# Fitting a minibinder to a greasy, acidic site on YbeY

How does a small protein grip a surface where oily side chains sit among carboxylates? Covering the hydrophobic groups frees them from water, but covering a charge is costly unless it gains a polar partner. This site on the endoribonuclease YbeY, from an unclassified Asticcacaulis, presents both kinds of chemistry across helices, strands and loops.

Target sequence: MSEKVEPLIDIEIEADDWLDVLPDVQAVVEAGVTAALNVVDISGQADVVVLLTEDREMRELNKQYRKKDSATNVLSFPASKDMQMPGMTHLGDMALGLETCVREAKEQGKTVKNHVLHLTIHGTLHLLGYDHMTDAEAEEMEALERDILKALGVADPYGTEHTHG

Starting minibinder, 79 residues: MELAEFMSKQGATVGQFLEVFRAAKASPRVRVELVTRRFGRRTLYLRKIREFDDGAAEFEAELYDEKLGFLARERVIVR

Structure prediction before any mutation:
């Protein structure tokens, strides 16, 4: 019997401006993580940490953890295999930068809420081992993101298919 | 070993890394409590050993677990 155990989601808000911009950010992040986790079977209870910070700290994390190929709007830090516990699957950490999230939402004609929801789903899929290093991987990941967001009532974040450039 | 690598291996969150990193940049001695559901409470001490010409510094890191006591001592680089 594959019962879904509620995930353990620790949200660390390091910039008070997050609450000014998106007062329900905690609920948004929890919804995104939970929705992404529902597309896979996780052994035991999932455990995720989400850091809500500002761009200055995102740049430091990017530098210190030497993240290449990662989007600067969300960073994912998968857990070491050595940190797993019986009955729990610790996926790792993700971090979002406030100023970039706000700017991108405006540039893309989205609410900050929907953009944060999308980035949270994106980051969770990376923690689950999805990637977008090839065109096929990118199409699979984007299709999952669209399906998850549609189920949550959110418009397609990839509005046009990029098969034509 | 870099500070981020040491703390990741010990199960600290990236937010905890940022806290320790900022403290190590500001002081030659650091004491920070680390709390997670995975290991409970631990105390991390850093003591600066030397500074390098590029502004990086070497610290001796000592880690103690509330229940298990001493866990680790390592030299770490804070850049």
């Amino acid at each position: 019997m594959s019962e879904k155990v509620e995930p353990l989601i620790d949200i660390e808000i390091e910039a008070d401006d997050w609450l000014d911009v998106l007062p329900d950010v905690q609920a948004v992040v929890e919804a995104g993580v939970t929705a992404a986790l529902n597309v896979v079977d996780i052994s035991g209870q999932a455990d995720v940490v989400v850091l809500l910070t500002e761009d200055r700290e995102m740049r430091e994390l990017n530098k210190q953890y030497r993240k290449k190929d990662s989007a600067t709007n969300v960073l994912s830090f998968p857990a070491s295999k050595d940190m797993q516990m019986p009955g729990m699957t610790h996926l790792g950490d993700m971090a979002l930068g406030l100023e970039t999230c706000v700017r991108e939402a405006k540039e893309q004609g989205k609410t900050v809420k929907n953009h944060v929801l999308h980035l949270t789903i994106h980051g969770t899929l990376h923690l689950l081992g999805y990637d977008h290093m090839t065109d096929a991987e990118a199409e699979e990941m984007e299709a999952l993101e669209r399906d998850i967001l549609k189920a949550l009532g959110v418009a397609d974040p990839y509005g046009t298919e990029h098969t034509h450039g | 070993m870099e500070l981020a690598e040491f703390m990741s291996k010990q199960g600290a969150t990236v937010g905890q890394f940022l806290e320790v990193f900022r403290a190590a940049k500001a002081s030659p001695r650091v004491r920070v409590e680390l709390v997670t559901r995975r290991f409970g409470r631990r105390t991390l001490y850093l003591r600066k050993i030397r500074e390098f010409d590029d502004g990086a510094a070497e610290f001796e890191a000592e880690l103690y677990d509330e229940k298990l006591g001493f866990l680790a001592r390592e030299r770490v680089i804070v850049r």

Nothing here is measured: every structure and outcome is a prediction. Each trial mutates the working design, meaning the best so far, and is judged against it.

## Trial 1: positions 14 and 37

Binding after changing V to F at position 14 and R to E at position 37 is predicted to be far weaker. Binder V14, on helix 2, nestles against target L51, L61, Y65, F77 and D93, with a backbone hydrogen bond to D93. Binder R37, in a loop, rests on target L8 and forms salt bridges with D10 and D47.

The variant has no reliable pose. Crowding by the ring and repulsion of the glutamate are both plausible causes, and both mutations are dropped.

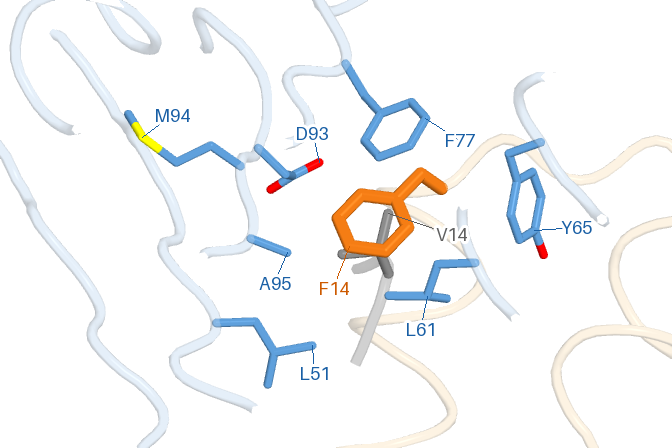
V to F at binder position 14 near target L61, Y65, F77 and D93, with the old side chain gray, the new one orange and target residues blue. Here and below, any dashes link polar atoms that lie close in one sampled model; some don't hold up in repeat predictions, and the text doesn't count them.

## Trial 2: positions 33 and 77

With E to V at position 33 and I to V at position 77, modelled binding is essentially unaffected. These binder strand positions make no lasting contact with the target before or after, which probably explains the tolerance. Binder A4 loses its packing on target Q64 at no evident cost. The working design stays as it is.

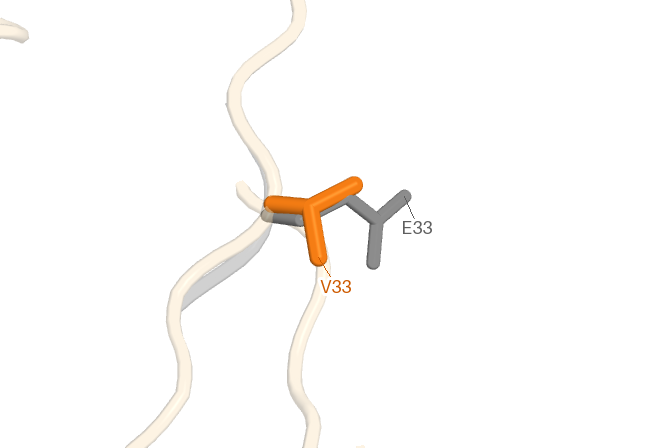
E to V at binder position 33, with no target residue close enough to draw.

## Trial 3: positions 17 and 79

The predicted interface after F to I at position 17 and R to E at position 79 is plausibly far less stable. Binder F17, on helix 2, lies against target L61, Q64 and Y65, while the terminal R79 only grazes the target around Q64.

No dependable pose emerges. Isoleucine may be a poor substitute for a broad, flat ring, though the charge reversal could also contribute. Neither mutation is kept.

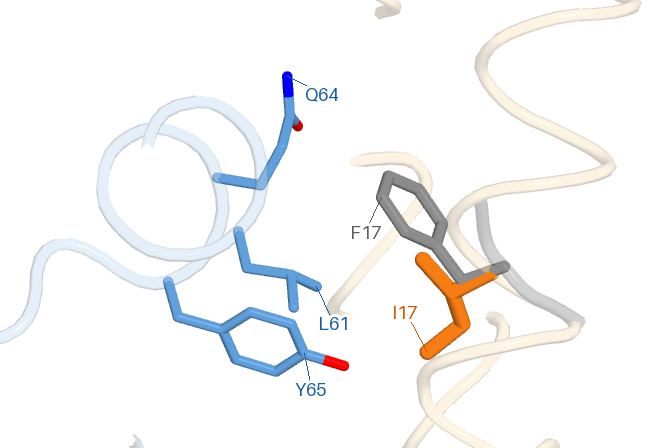
F to I at binder position 17, beside target L61, Q64 and Y65.

## Trial 4: positions 18 and 22

The variant with L to F at position 18 and R to E at position 22 loses a great deal of predicted strength against the working design. On binder helix 2, L18 packs against target E57, E60 and L61, and R22 forms a salt bridge with E57.

F18 keeps the glutamate contacts but loses L61, and E22 has no steady partner. Replacing an attractive charge with a repulsive one probably hurts, but the two effects cannot be separated. Both mutations are discarded.

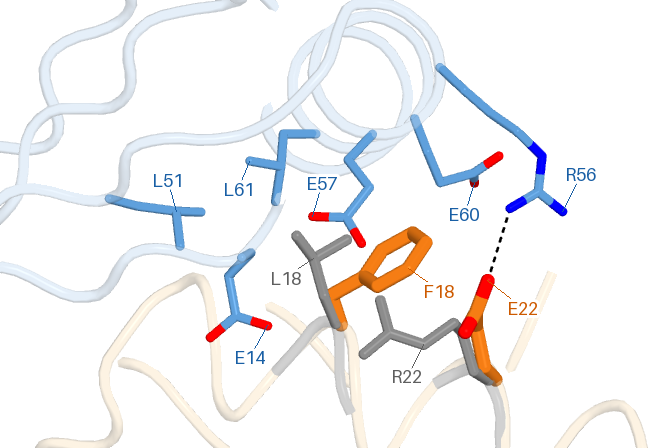
L to F at binder position 18 and R to E at position 22, near target E57, E60 and L61.

## Trial 5: positions 17 and 21

Changing F to R at position 17 and F to L at position 21 is predicted to reduce affinity sharply. These binder rings sit a helical turn apart, F17 covering target L61, Q64 and Y65, and F21 covering E60 and Q64.

The variant cannot be placed with confidence. Losing both rings, and putting a charge over a largely nonpolar patch, likely undermines the packing. Both phenylalanines stay.

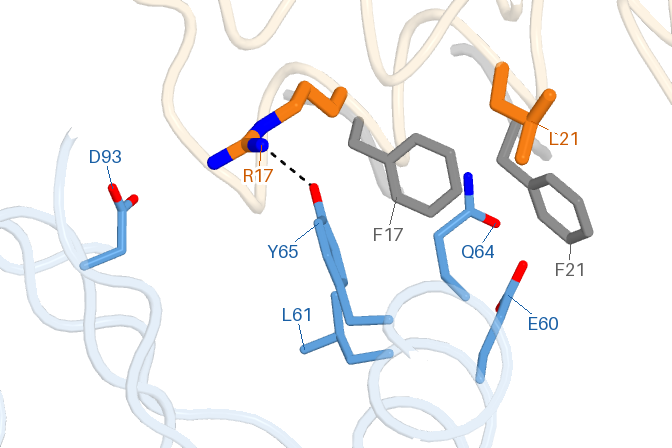
F to R at binder position 17 and F to L at position 21, near target E60, L61, Q64 and Y65.

## Trial 6: positions 65 and 70

Together, D to H at position 65 and F to L at position 70 make computed binding stronger. Neither binder position, on strand 3 and in a loop respectively, touches the target steadily before or after.

The new contacts appear elsewhere: binder R38 hydrogen-bonds to the backbone of target M83, and binder F39 packs on that methionine. An indirect adjustment of this region is one possible explanation, though neither mutation can be credited alone. Both enter the working design.

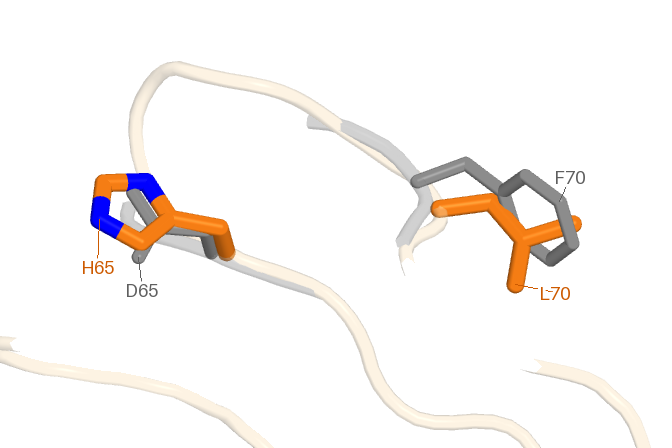
D to H at binder position 65 and F to L at position 70, with no target residue near enough to show.

## Trial 7: positions 4 and 13

Predicted binding after A to L at position 4 and T to V at position 13 is much weaker. On binder helix 1, L4 packs on target Q64 and Y65 as alanine does. In the following loop, V13 keeps threonine's contact with target V49 and adds D93.

However, binder V14 and F17 both lose target Y65. The larger leucine may disturb packing around that tyrosine, while valine brings a side chain with no hydroxyl up against an aspartate. Neither mutation is carried forward.

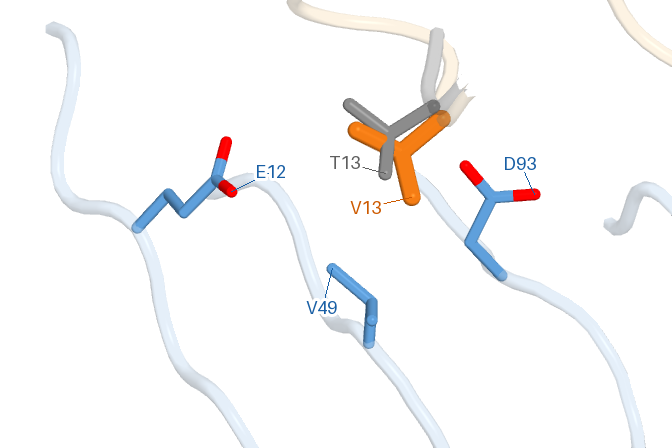
T to V at binder position 13, near target E12, V49 and D93.

## Trial 8: positions 18 and 22

With L to A at position 18 and R to L at position 22, binding to the target is expected to be far worse. Binder A18 reaches only target E57, giving up E60 and L61, and L22 loses the salt bridge to E57. Both packing and charge pairing suffer, so even a neutral replacement for the arginine leaves this stretch of helix poorly attached in the model. The pair is dropped.

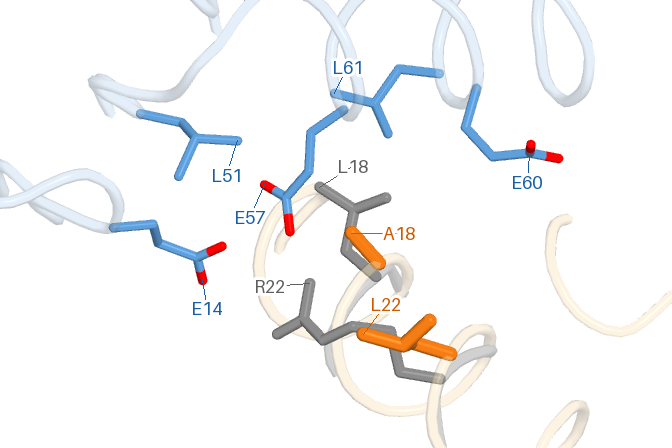
L to A at binder position 18 and R to L at position 22, near target E57, E60 and L61.

## Trial 9: positions 10 and 36

The modelled interface after Q to Y at position 10 and T to D at position 36 is plausibly more stable. On binder helix 1, Y10 only brushes target M83, as the glutamine does. Position 36, on strand 1, has no steady target contact in either form. The contacts do not explain the gain, but both mutations join the working design.

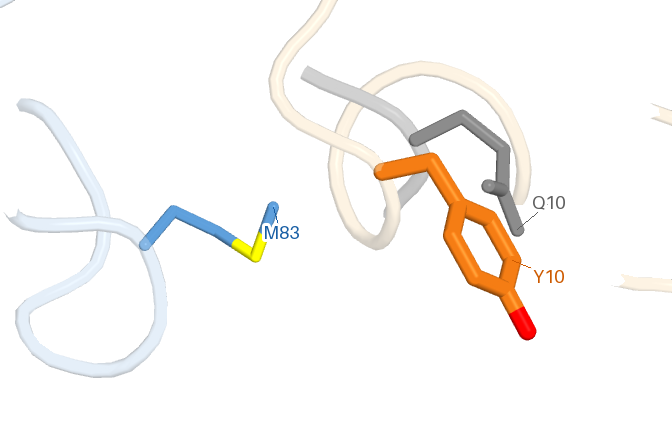
Q to Y at binder position 10, beside target M83.

## Trial 10: positions 9 and 38

The variant with K to W at position 9 and R to E at position 38 falls far below the working design in predicted strength. Binder K9, on helix 1, merely skims target M83. Binder R38 now packs on target M85 and H90 and hydrogen-bonds to H90.

The variant yields no trustworthy pose. Glutamate lacks arginine's reach and hydrogen-bond donors, making it the likelier cause, although the bulky tryptophan may matter too. Neither is kept.

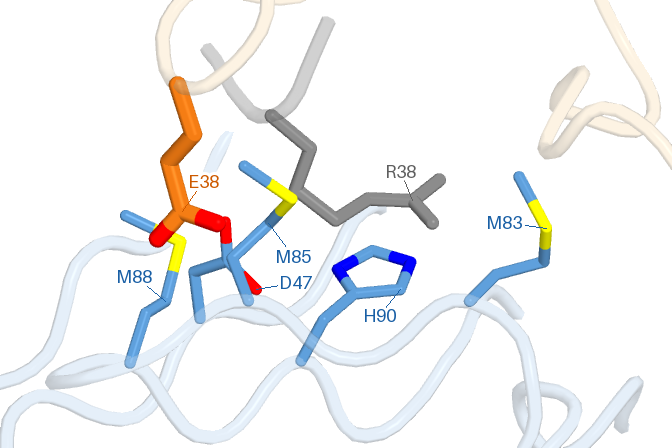
R to E at binder position 38, laid onto the earlier design's pose, near target D47, M85 and H90.

## Trial 11: positions 7 and 14

Changing M to F at position 7 and V to L at position 14 lowers predicted affinity. On binder helix 1, F7 makes glancing contact with target Y65, where methionine has no steady partner. L14 preserves valine's packing and its backbone bond to target D93, and also reaches M94.

Meanwhile, binder R38 loses target M85. Extra bulk at position 14 may shift the binder's seating, which would fit trial 1, though neither trial isolates it. Both mutations are set aside.

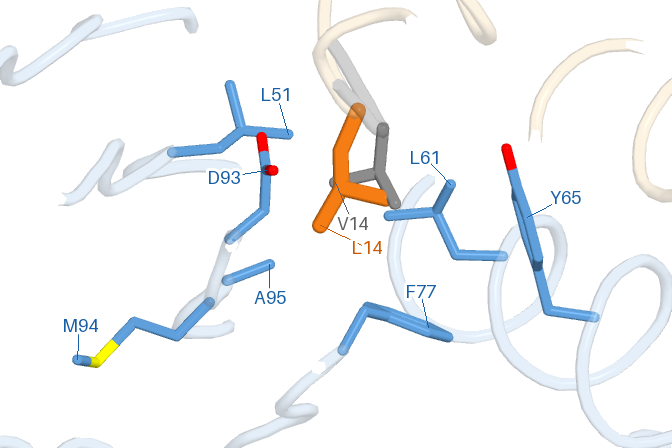
V to L at binder position 14, among target L61, Y65, F77, D93 and M94.

## Trial 12: positions 37 and 79

Together, R to M at position 37 and R to H at position 79 make modelled binding weaker. Binder M37 still packs on target L8 but cannot form the salt bridge to D10. Binder H79 grazes target Q64 much as arginine does. With trial 1, this suggests that the positive charge at position 37 matters. Both arginines remain.

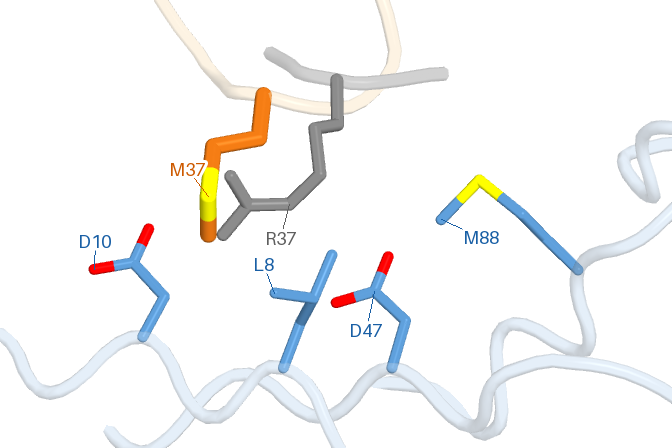
R to M at binder position 37, near target L8, D10 and D47.

## Trial 13: positions 18 and 39

Binding after L to N at position 18 and F to V at position 39 is computed to be weaker. Binder N18 keeps target L61 and both packs on and hydrogen-bonds to E14, but leaves E57 and E60. On strand 2, V39 loses target M83.

Binder V14 gains target L51, while binder R38 loses its hydrogen bond to H90. The new contacts apparently fail to repay the losses, and the working design is unchanged.

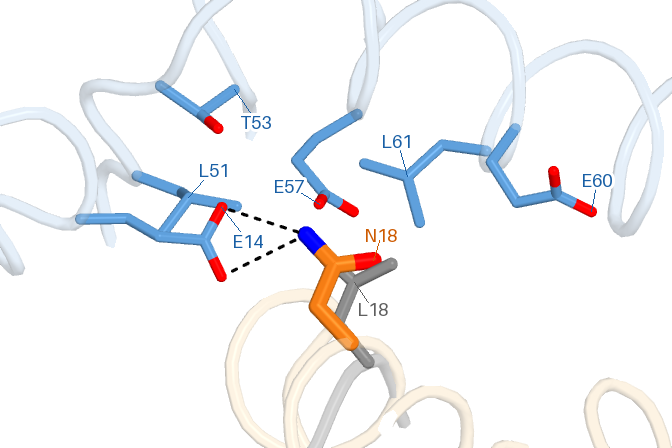
L to N at binder position 18, near target E14, E57, E60 and L61.

## Trial 14: positions 15 and 18

With G to K at position 15 and L to F at position 18, predicted binding is worse. On binder helix 2, K15 packs on target E12 and forms a salt bridge with it, where glycine hardly makes contact. F18 retains all of leucine's partners this time, and both it and binder V14 gain target L51.

These added contacts do not explain the decline, although larger side chains could strain a close fit. Neither mutation is kept.

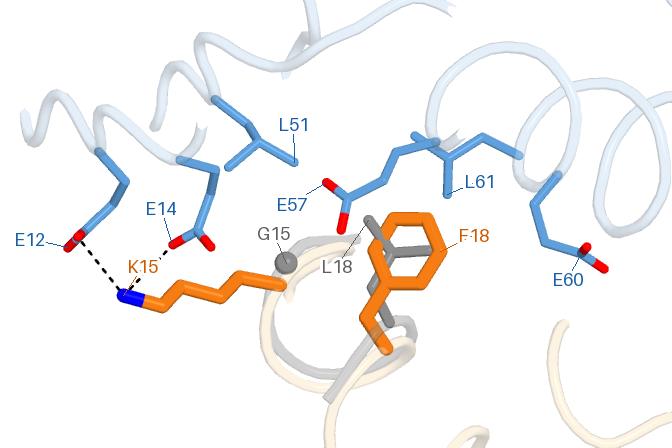
G to K at binder position 15 and L to F at position 18, near target E12, L51, E57 and L61.

## Trial 15: positions 9 and 24

The predicted interface after K to R at position 9 and A to V at position 24 is plausibly about as stable as before. Binder R9 keeps lysine's charge and its faint contact with target M83. Position 24, on helix 2, has no steady target contact either way. These peripheral changes are not carried forward.

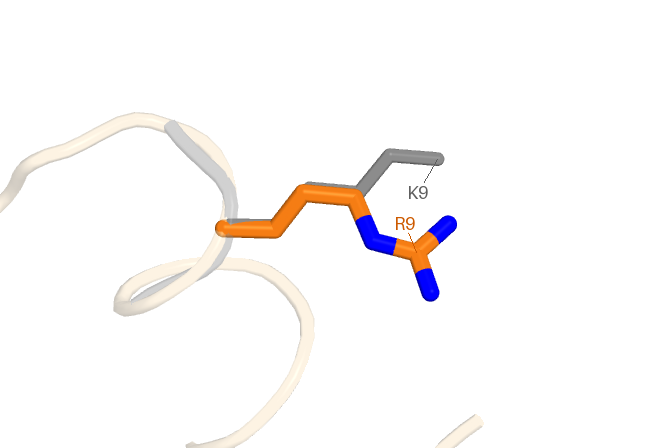
K to R at binder position 9, with no target residue within drawing range.

## What this target wants

The best design comes from trial 9 and is predicted to bind far better than the start, with a confidently modelled interface. It carries Q to Y at position 10, T to D at position 36, D to H at position 65 and F to L at position 70. None of these makes a firm target contact, so their benefit may be indirect.

Final sequence: MELAEFMSKYGATVGQFLEVFRAAKASPRVRVELVDRRFGRRTLYLRKIREFDDGAAEFEAELYHEKLGLLARERVIVR

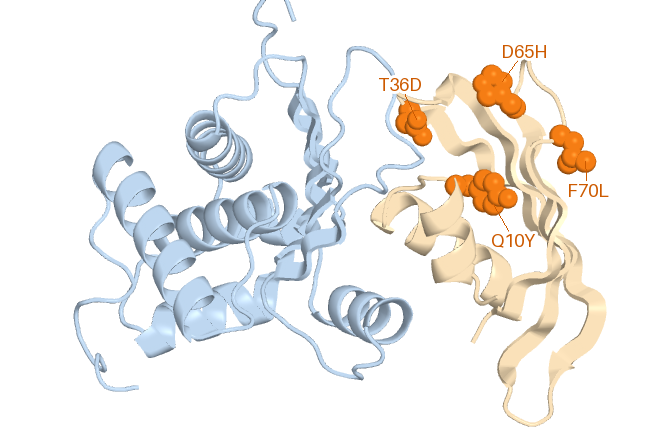
The final complex, with the target pale blue, the binder pale orange and side chains that differ from the start as orange spheres.

Because mutations come in pairs, preferences at single positions are inferences. The predictions favor a closely fitted hydrophobic face on binder helix 2: compact V14 against target L61, Y65, F77 and D93, aromatic F17 and F21 along the target helix bearing Q64, and medium-sized L18 over E57, E60 and L61. Beside it, they favor small A4 on target Q64 and Y65, and T13 on V49.

Around that core, the models favor matched polar partners: binder R22 with target E57, R37 with D10, and R38 with H90. Binder F39 covers target M83, and binder E2 pairs with target K67, though position 2 is untested.

The predictions argue against making those arginines acidic or neutral, removing the helix 2 rings, resizing L18, or adding bulk at positions 4, 14 and 15 just to gain contacts.